# Editing a minibinder against an Hsp90 activator homologue

The target is the Activator of Hsp90 ATPase homologue 1/2-like C-terminal domain-containing protein from Bacillales.

Target sequence: MTSQLSNVTKIRINKPAADVFEAFVDPDKLAQFWFAGSGRLEQGRTFIWRYEEYNAEVPIYIAELVQNERIVYHWGGENGGNLVTIKLYPEQPSTTVIEVTEQGFDANANSEQLRQDMIGNKEGWTYMLTCLKGYLEFGVKLRASLVF

Starting binder sequence: NELEDIVEDLMEADDIDDKLRALRRFRDYVEDLIDLGKNSDTPFNKIMRPEFKKLYKDLEEEIREAEEEKRKQ

In silico complex, binder last:
């Protein structure tokens, strides 16, 4: 495991940790900024995240779910790829720092492919977390071509 | 982060010039996202690519509409 690499993406959202947590866990809320989810997230189960308009989907396995504090999942299901850890750090009752750590990038892979994978995934998280901020703080749905 | 600043500028734009500036920054940012991950086959990058491409097209349309509105002013 010493040959694994990780990246970290952070954002501050001016909402309580409970609101941030529910935005990921509740499929009705998740769909307002990201995927159509197959159900409310539960520890030890696999769920399907879909973009219906693109007929694209990915299974995710929920390895750990700690109310208002942490969500840990694998891309691609239980035997799938990278592990994602979403941690929520409350700063005052109305502000939360979200820290997303993605682990599992193969340090021994081709260096150009590794760079593309790690940078692409990190920028993808930056985009998604910003969509979440827009949804929670302003009620804006960036993904649906809602441009103000 | 840069995207966060762009979105705030769009939400706070007071006139068409500020809106266009923010929209063009957003489009350029998304173009960079598409390029950065273009050869990545991770599950995350694969599922996000069509989203980024659609966003780029939508931003170009918003820019065209705003440019037309400015021309009428």
């Amino acid at each position: 495991m010493t040959s694994q690499l990780s990246n970290v993406t952070k954002i501050r959202i001016n909402k309580p940790a409970a609101d941030v947590f529910e935005a990921f866990v509740d499929p009705d809320k998740l769909a307002q900024f990201w995927f159509a989810g197959s159900g409310r997230l539960e520890q030890g189960r696999t769920f399907i995240w879909r973009y219906e308009e693109y007929n694209a989907e990915v299974p995710i396995y929920i390895a750990e779910l700690v109310q208002n504090e942490r969500i840990v999942y694998h891309w691609g299901g239980e035997n799938g790829g990278n592990l994602v850890t979403i941690k929520l750090y409350p700063e005052q009752p109305s502000t939360t720092v979200i820290e997303v750590t993605e682990q599992g990038f193969d340090a021994n892979a081709n260096s150009e492919q590794l760079r593309q994978d790690m940078i692409g995934n990190k920028e993808g998280w930056t985009y998604m977390l910003t969509c979440l901020k827009g949804y929670l703080e302003f009620g804006v749905k960036l993904r649906a071509s809602l441009v103000f | 982060n840069e995207l966060e600043d762009i979105v705030e500028d769009l939400m706070e734009a007071d006139d068409i010039d500020d809106k266009l500036r923010a929209l063009r920054r957003f489009r350029d940012y998304v173009e960079d996202l598409i390029d950065l991950g273009k050869n990545s086959d991770t599950p995350f990058n694969k599922i996000m690519r069509p989203e980024f491409k659609k966003l780029y097209k939508d931003l170009e349309e918003e820019i065209r509409e705003a440019e037309e509105e400015k021309r009428k002013q």

All structures and effects described here are computational predictions, assessed at the binding interface, rather than measurements.

Mutant 1. The starting binder is the first baseline, and L23->Y changes a leucine in its helix 2 that only grazes target F148. Predicted binding is unchanged, so the edit is dropped. The tyrosine merely brushes target L146 and V147, suggesting that this position is too peripheral for a larger ring to help.

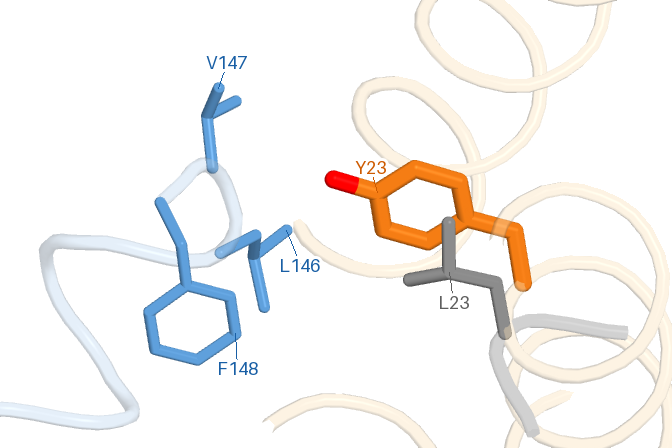
L23->Y with target L146, V147 and F148, showing the old side chain in gray, the new one in orange and target residues in blue. These views use one predicted model apiece and draw its polar contacts as dashes; a bond that most other predictions lack is treated as absent in the text.

Mutant 2. M48->S shortens a helix 3 methionine that rests against target Y51 and Y127. Predicted binding is reduced, and the baseline stays. The binder can no longer be placed reliably, perhaps because a small, polar serine cannot fill the space beside those aromatic rings.

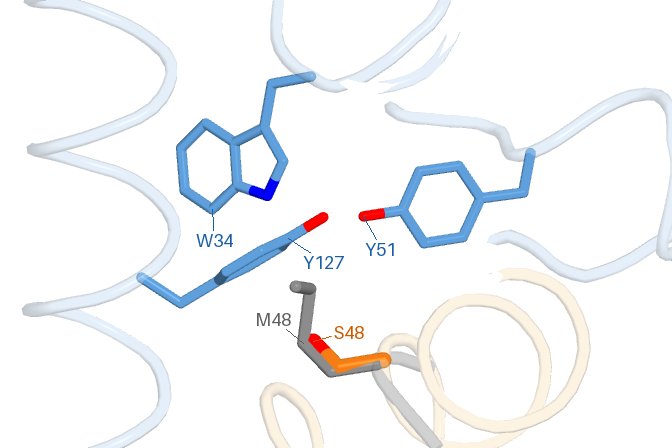
M48->S with target W34, Y51 and Y127.

Mutant 3. T42->Q changes a loop residue that contacts target D117 and hydrogen-bonds to N121. In helix 3, P50->W and F52->Y change residues lying against target Y54 and Y127, respectively. Predicted binding is improved, and all three edits enter the baseline. The new side chains keep those partners except target N121, while binder V7 gains contact with target L142. Tryptophan may offer target Y54 a broader surface than proline does, but no single edit can be credited.

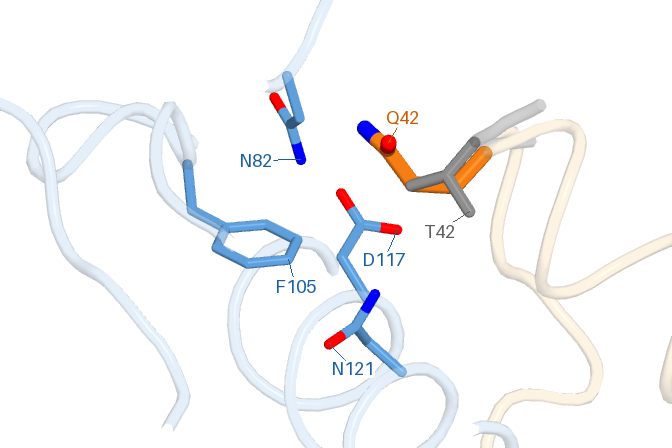
T42->Q with target N82, F105, D117 and N121.

Mutant 4. E62->L replaces a helix 3 glutamate in faint contact with target V147 and F148. With predicted binding unchanged, the glutamate stays. Leucine settles against target L146, but binder F26 loses target F148, so gain and loss may cancel.

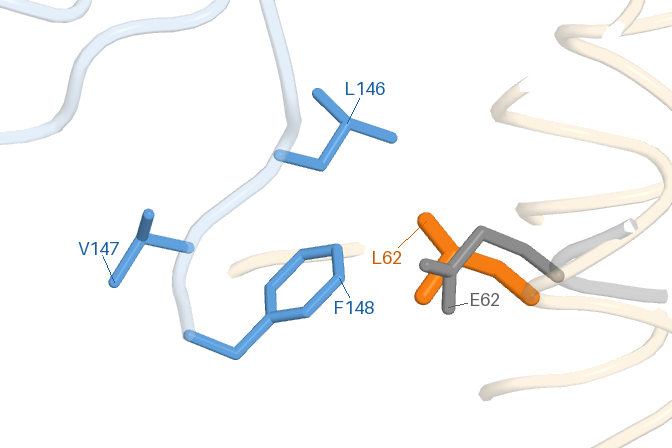
E62->L with target L146, V147 and F148.

Mutant 5. L55->V trims a helix 3 leucine that presses on target Y127. Predicted binding is greatly improved, making this the baseline. Valine hardly reaches Y127, and binder E51 also leaves that ring. Meanwhile binder W50 meets target A56, and binder N1 and K54 form hydrogen bonds to target T130 and the R143 backbone, respectively. The smaller side chain probably lets the surrounding interface settle more favorably.

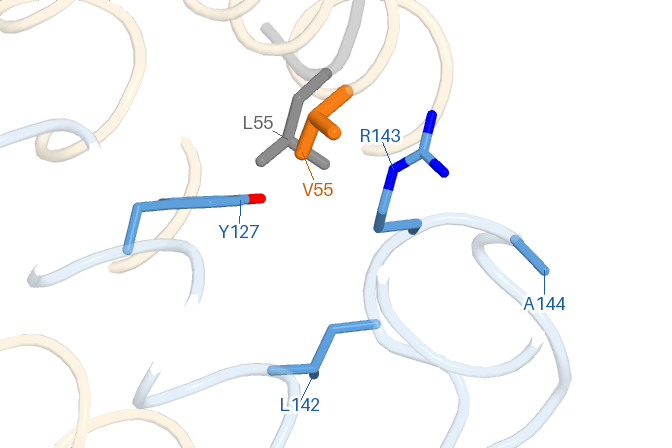
L55->V with target Y127, L142, R143 and A144.

Mutant 6. L36->F alters a helix 2 contact with target I119 and E123, while F44->E replaces a helix 3 ring nestled among target W34, W75, G124 and W125. Predicted binding is greatly reduced, and neither edit is kept. F36 retains only target I119, and E44 retains only target W75 while approaching target E102. Putting a carboxylate in an aromatic pocket near another negative charge is probably costly, though F36 may contribute.

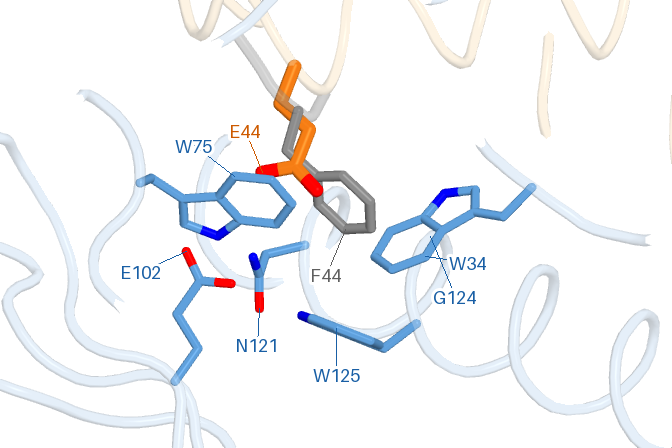
F44->E with target W34, W75, E102, G124 and W125.

Mutant 7. In helix 3, W50->K replaces a ring touching target Y51, Y54 and A56, and Y52->F removes the hydroxyl from a neighbor of target Y127. The pair reduces predicted binding and is discarded. F52 still meets target Y127, but K50 keeps only target Y54. Loss of the broad tryptophan surface is a plausible cause, although the edits are not separated.

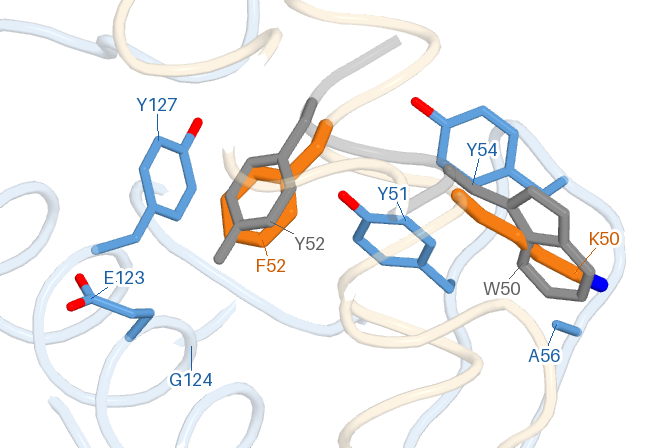
W50->K and Y52->F with target Y51, Y54, A56 and Y127.

Mutant 8. L3->Y and L10->A in helix 1 accompany Y29->D in helix 2. In the baseline, L3 touches target Y127 and T130, L10 touches target F148, and Y29 touches target Y127. Predicted binding is sharply reduced, so the baseline stands. Y3 stays against target Y127 and hydrogen-bonds to E123, but A10 and D29 make no lasting contact. The new bond apparently cannot offset the lost hydrophobic packing.

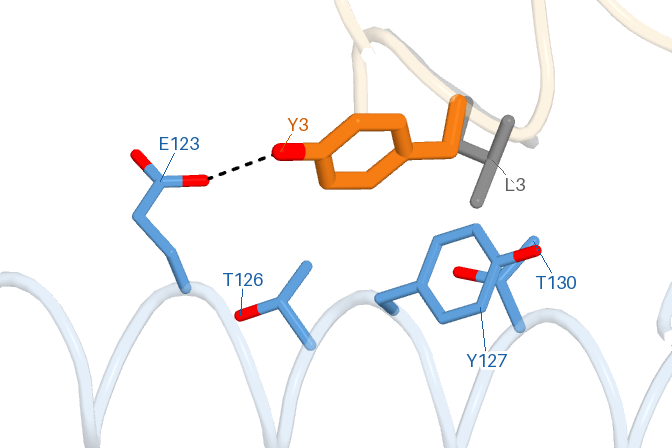
L3->Y with target E123, T126, Y127 and T130.

Mutant 9. N45->H replaces a helix 3 asparagine that lies on target G120 and hydrogen-bonds to the backbone of D117 and N121. Predicted binding is reduced, and asparagine stays. Histidine keeps the G120 contact but lacks the bonds here, and neighboring binder F44 loses target W75. The bulkier ring probably fits poorly so close to the target helix.

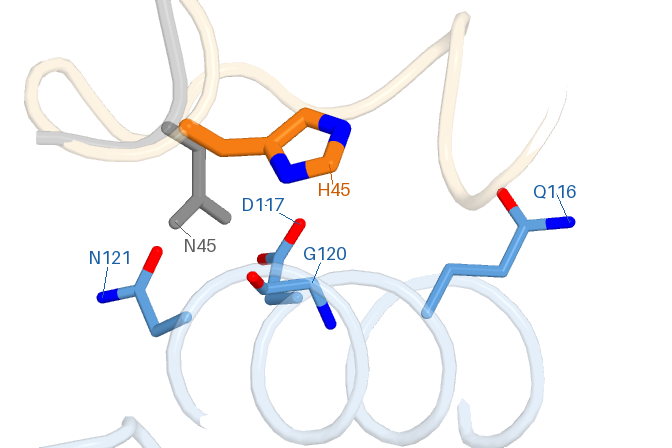
N45->H with target Q116, D117, G120 and N121.

Mutant 10. L3->R, F26->W and N45->T change helices 1, 2 and 3, respectively. L3 contacts target Y127 and T130, F26 skims the same tyrosine, and N45 bonds to the target backbone. Together the edits greatly reduce predicted binding, and none is retained. No reliable bound arrangement emerges, so contacts cannot show which matters most.

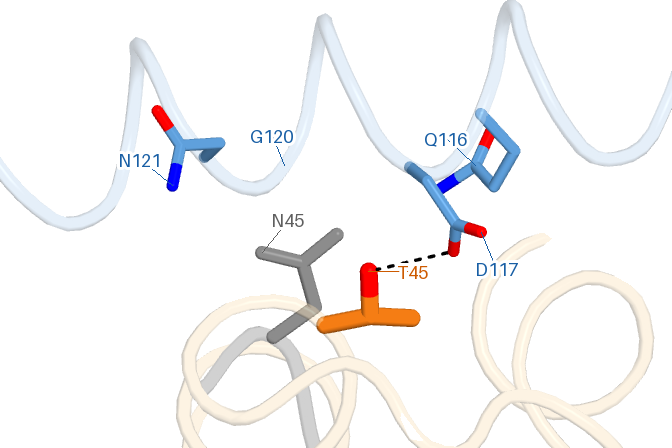
N45->T with target Q116, D117, G120 and N121.

Mutant 11. F44->Q puts an amide in place of the helix 3 ring that contacts target W34, W75, G124 and W125. The result is reduced predicted binding, and phenylalanine remains. Glutamine only skirts target W75 and E102. Even without a charge, a polar side chain seems a poor match for this tryptophan-lined pocket.

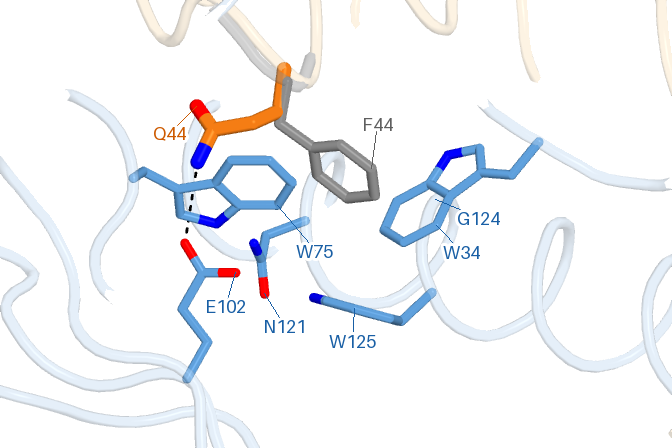
F44->Q with target W34, W75, E102, G124 and W125.

Mutant 12. K46->R, E51->V and K54->R all fall in helix 3. K46 has no stable partner, E51 hydrogen-bonds to target Y51 and forms a salt bridge with target R143, and K54 bonds to that arginine's backbone. Predicted binding is unchanged, as is the baseline. R46 remains unengaged, V51 rests on target Y51, and R54 meets target A144. The lost polar bonds may bring little net benefit, as often happens where water competes for them.

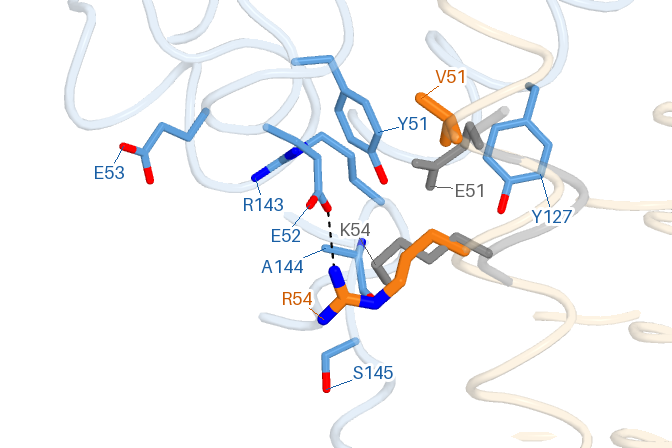
E51->V and K54->R with target Y51, E53, R143 and A144.

Mutant 13. In helix 1, E4->K reverses the charge of a residue that touches target I11 and pairs with K133, while L10->M changes a contact with target F148. Predicted binding is reduced, and both edits are dropped. M10 preserves its contact, whereas K4 only grazes target T130. The broken salt bridge is the likelier cause, though it is not tested alone.

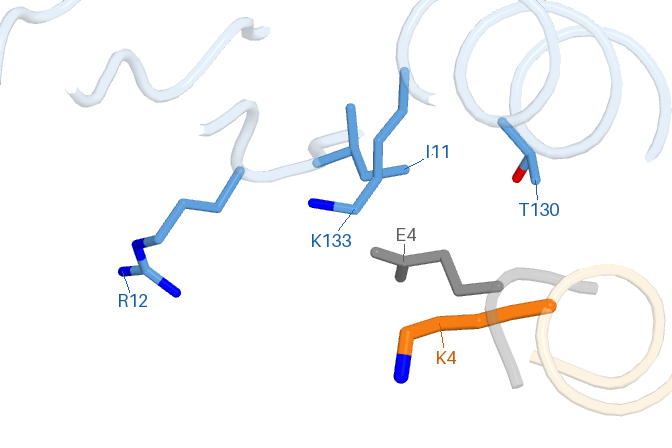
E4->K with target I11, R12, T130 and K133.

Mutant 14. N39->V changes a loop residue whose backbone hydrogen-bonds to target Q113, and N45->H again replaces the asparagine bonded to target D117 and N121. A large reduction in predicted binding leaves the baseline in place. V39 loses its bond, yet this time H45 keeps the bonds to the target backbone. Missing bonds therefore cannot be the whole explanation for histidine's results; its shape and the altered loop may both matter.

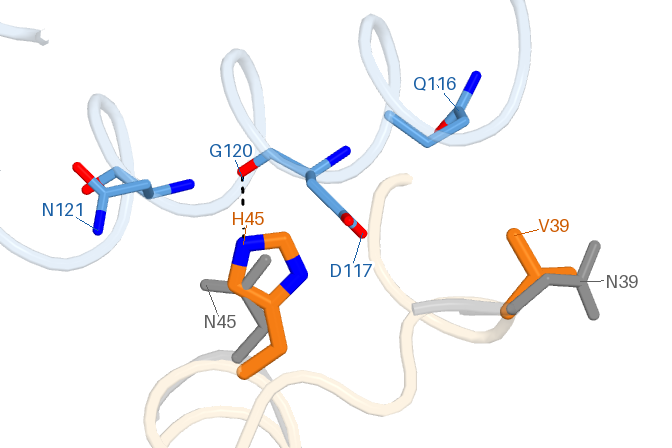
N45->H and N39->V with target Q116, D117, G120 and N121.

Mutant 15. N1->S shortens the binder's first residue, which touches target T126 and hydrogen-bonds to T130, and F44->M changes the occupant of the target's tryptophan pocket. Predicted binding comes out unchanged, and neither edit is adopted. S1 scarcely reaches target T130, while M44 holds target W34, G124 and W125. A flexible hydrophobic chain seems able to stand in for the ring, at least alongside S1.

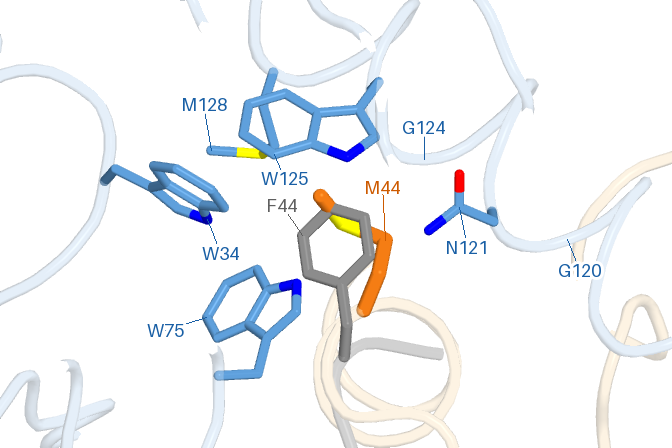
F44->M with target W34, W75, G124 and W125.

Mutant 16. F44->Y adds a hydroxyl to the ring in the tryptophan pocket, and N45->L replaces the adjacent amide bonded to the target backbone. Predicted binding is reduced, so the baseline holds. Y44 touches target W34 and bonds to the G124 backbone but loses W75 and W125. L45 lies against target D117 and G120 with a side chain that cannot hydrogen-bond. Either loss could account for the result.

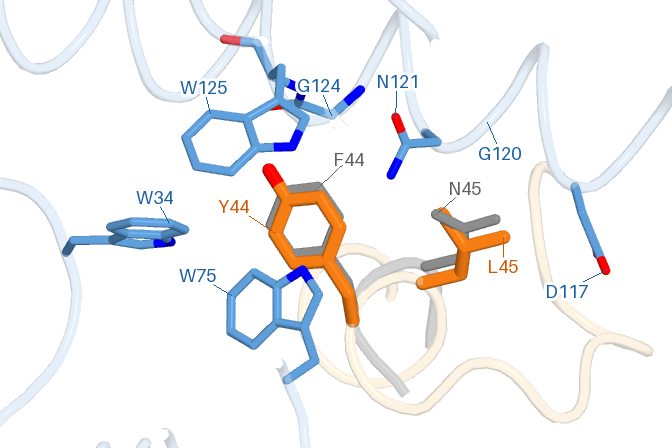
F44->Y and N45->L with target W34, W75, D117, G120, N121 and G124.

Mutant 17. Along helix 3, F44->Y changes the pocket residue, Y52->P replaces a ring against target Y127, and V55->R enlarges a residue just within reach of that tyrosine. Predicted binding is greatly reduced, and all three are discarded. The model gives no dependable placement. Proline may disrupt the helix, and arginine may crowd a site where trimming helps, but neither explanation is isolated.

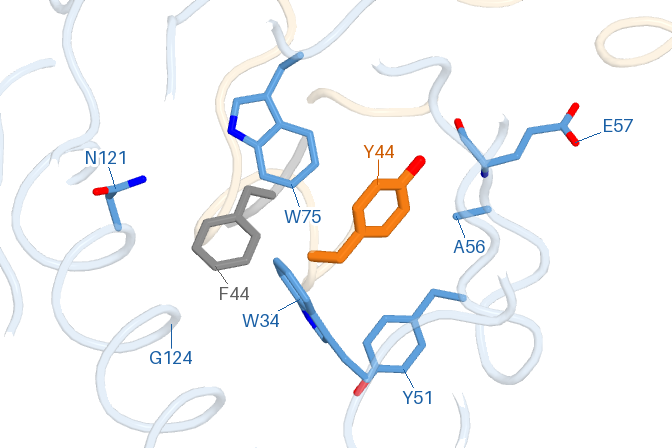
F44->Y with target W34, Y51, W75, N121 and G124.

Mutant 18. L3->S changes the helix 1 contact with target Y127 and T130. In helix 3, M48->L changes a contact with target W34, G124 and Y127, and E62->L a glancing one with target L146. The combination greatly reduces predicted binding and is set aside. S3 bonds to target T130 but loses Y127, L48 loses target W34, and L62 meets target L146 and F148. Since E62->L alone is neutral on an earlier baseline, the losses at binder positions 3 and 48 are the likelier causes.

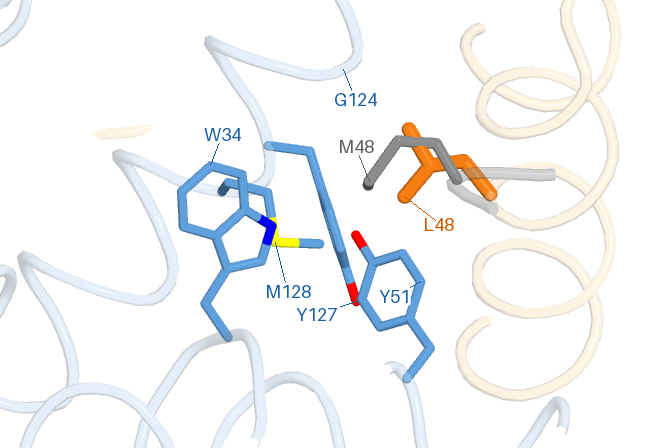
M48->L with target W34, Y51, G124 and Y127.

Mutant 19. N1->S again shortens the terminal residue touching target T126 and T130, now with P43->L, which replaces a helix 3 proline lacking any regular target contact. Predicted binding is improved, and both edits are kept. S1 has no persistent partner, while L43 reaches target V58. This added hydrophobic contact is a plausible source of the gain, though neither edit is tested alone.

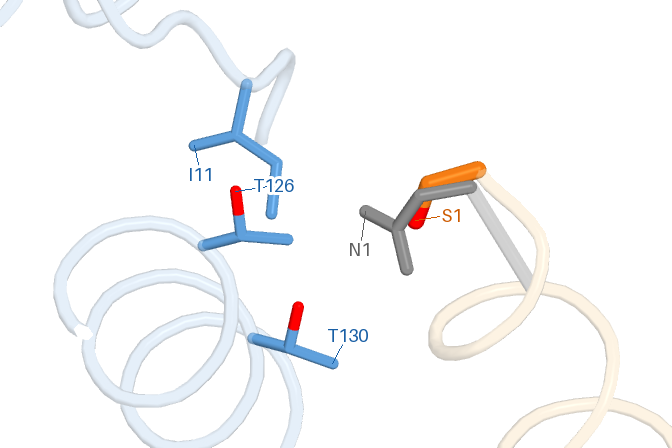
N1->S with target I11, T126 and T130.

Mutant 19 is the best design overall, with a confidently modelled interface and predicted binding greatly improved over the start. It carries N1->S, T42->Q, P43->L, P50->W, F52->Y and L55->V.

Final binder sequence: SELEDIVEDLMEADDIDDKLRALRRFRDYVEDLIDLGKNSDQLFNKIMRWEYKKVYKDLEEEIREAEEEKRKQ

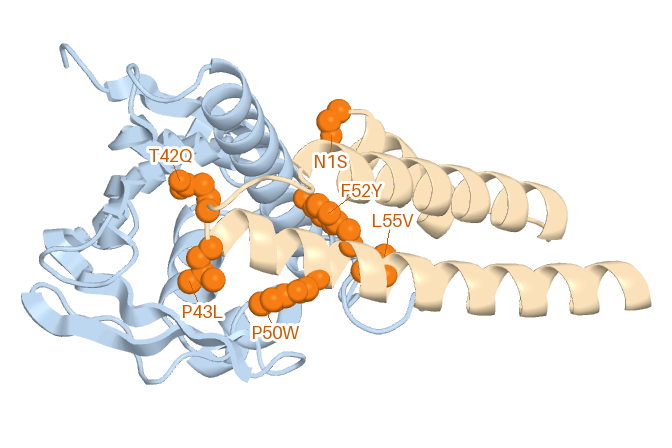
The final complex, with the target in pale blue, the binder in pale orange and side chains that differ from the start as orange spheres.

The predictions favor a binder anchored by helix 3. Position 44 needs a hydrophobic side chain, phenylalanine or perhaps methionine, for the target's tryptophan pocket. Position 45 suits a compact asparagine that bonds to the target backbone, and position 48 a methionine reaching target W34 and Y127. Valine is preferred to leucine at 55, while tryptophan at 50 and leucine at 43 are favored as parts of combined edits. With the same caveat, helix 1 does best with L3 against target Y127, L10 against target F148, and an acidic E4 facing target K133.

The predictions disfavor glutamine or glutamate at binder position 44, serine at 48, and every mutant that replaces N45. Charge reversal at position 4 and proline within helix 3 also look risky. Extra hydrophobic surface at the peripheral positions 23 and 62 brings no predicted gain, so fit at the target's aromatic patches appears to matter more than added bulk.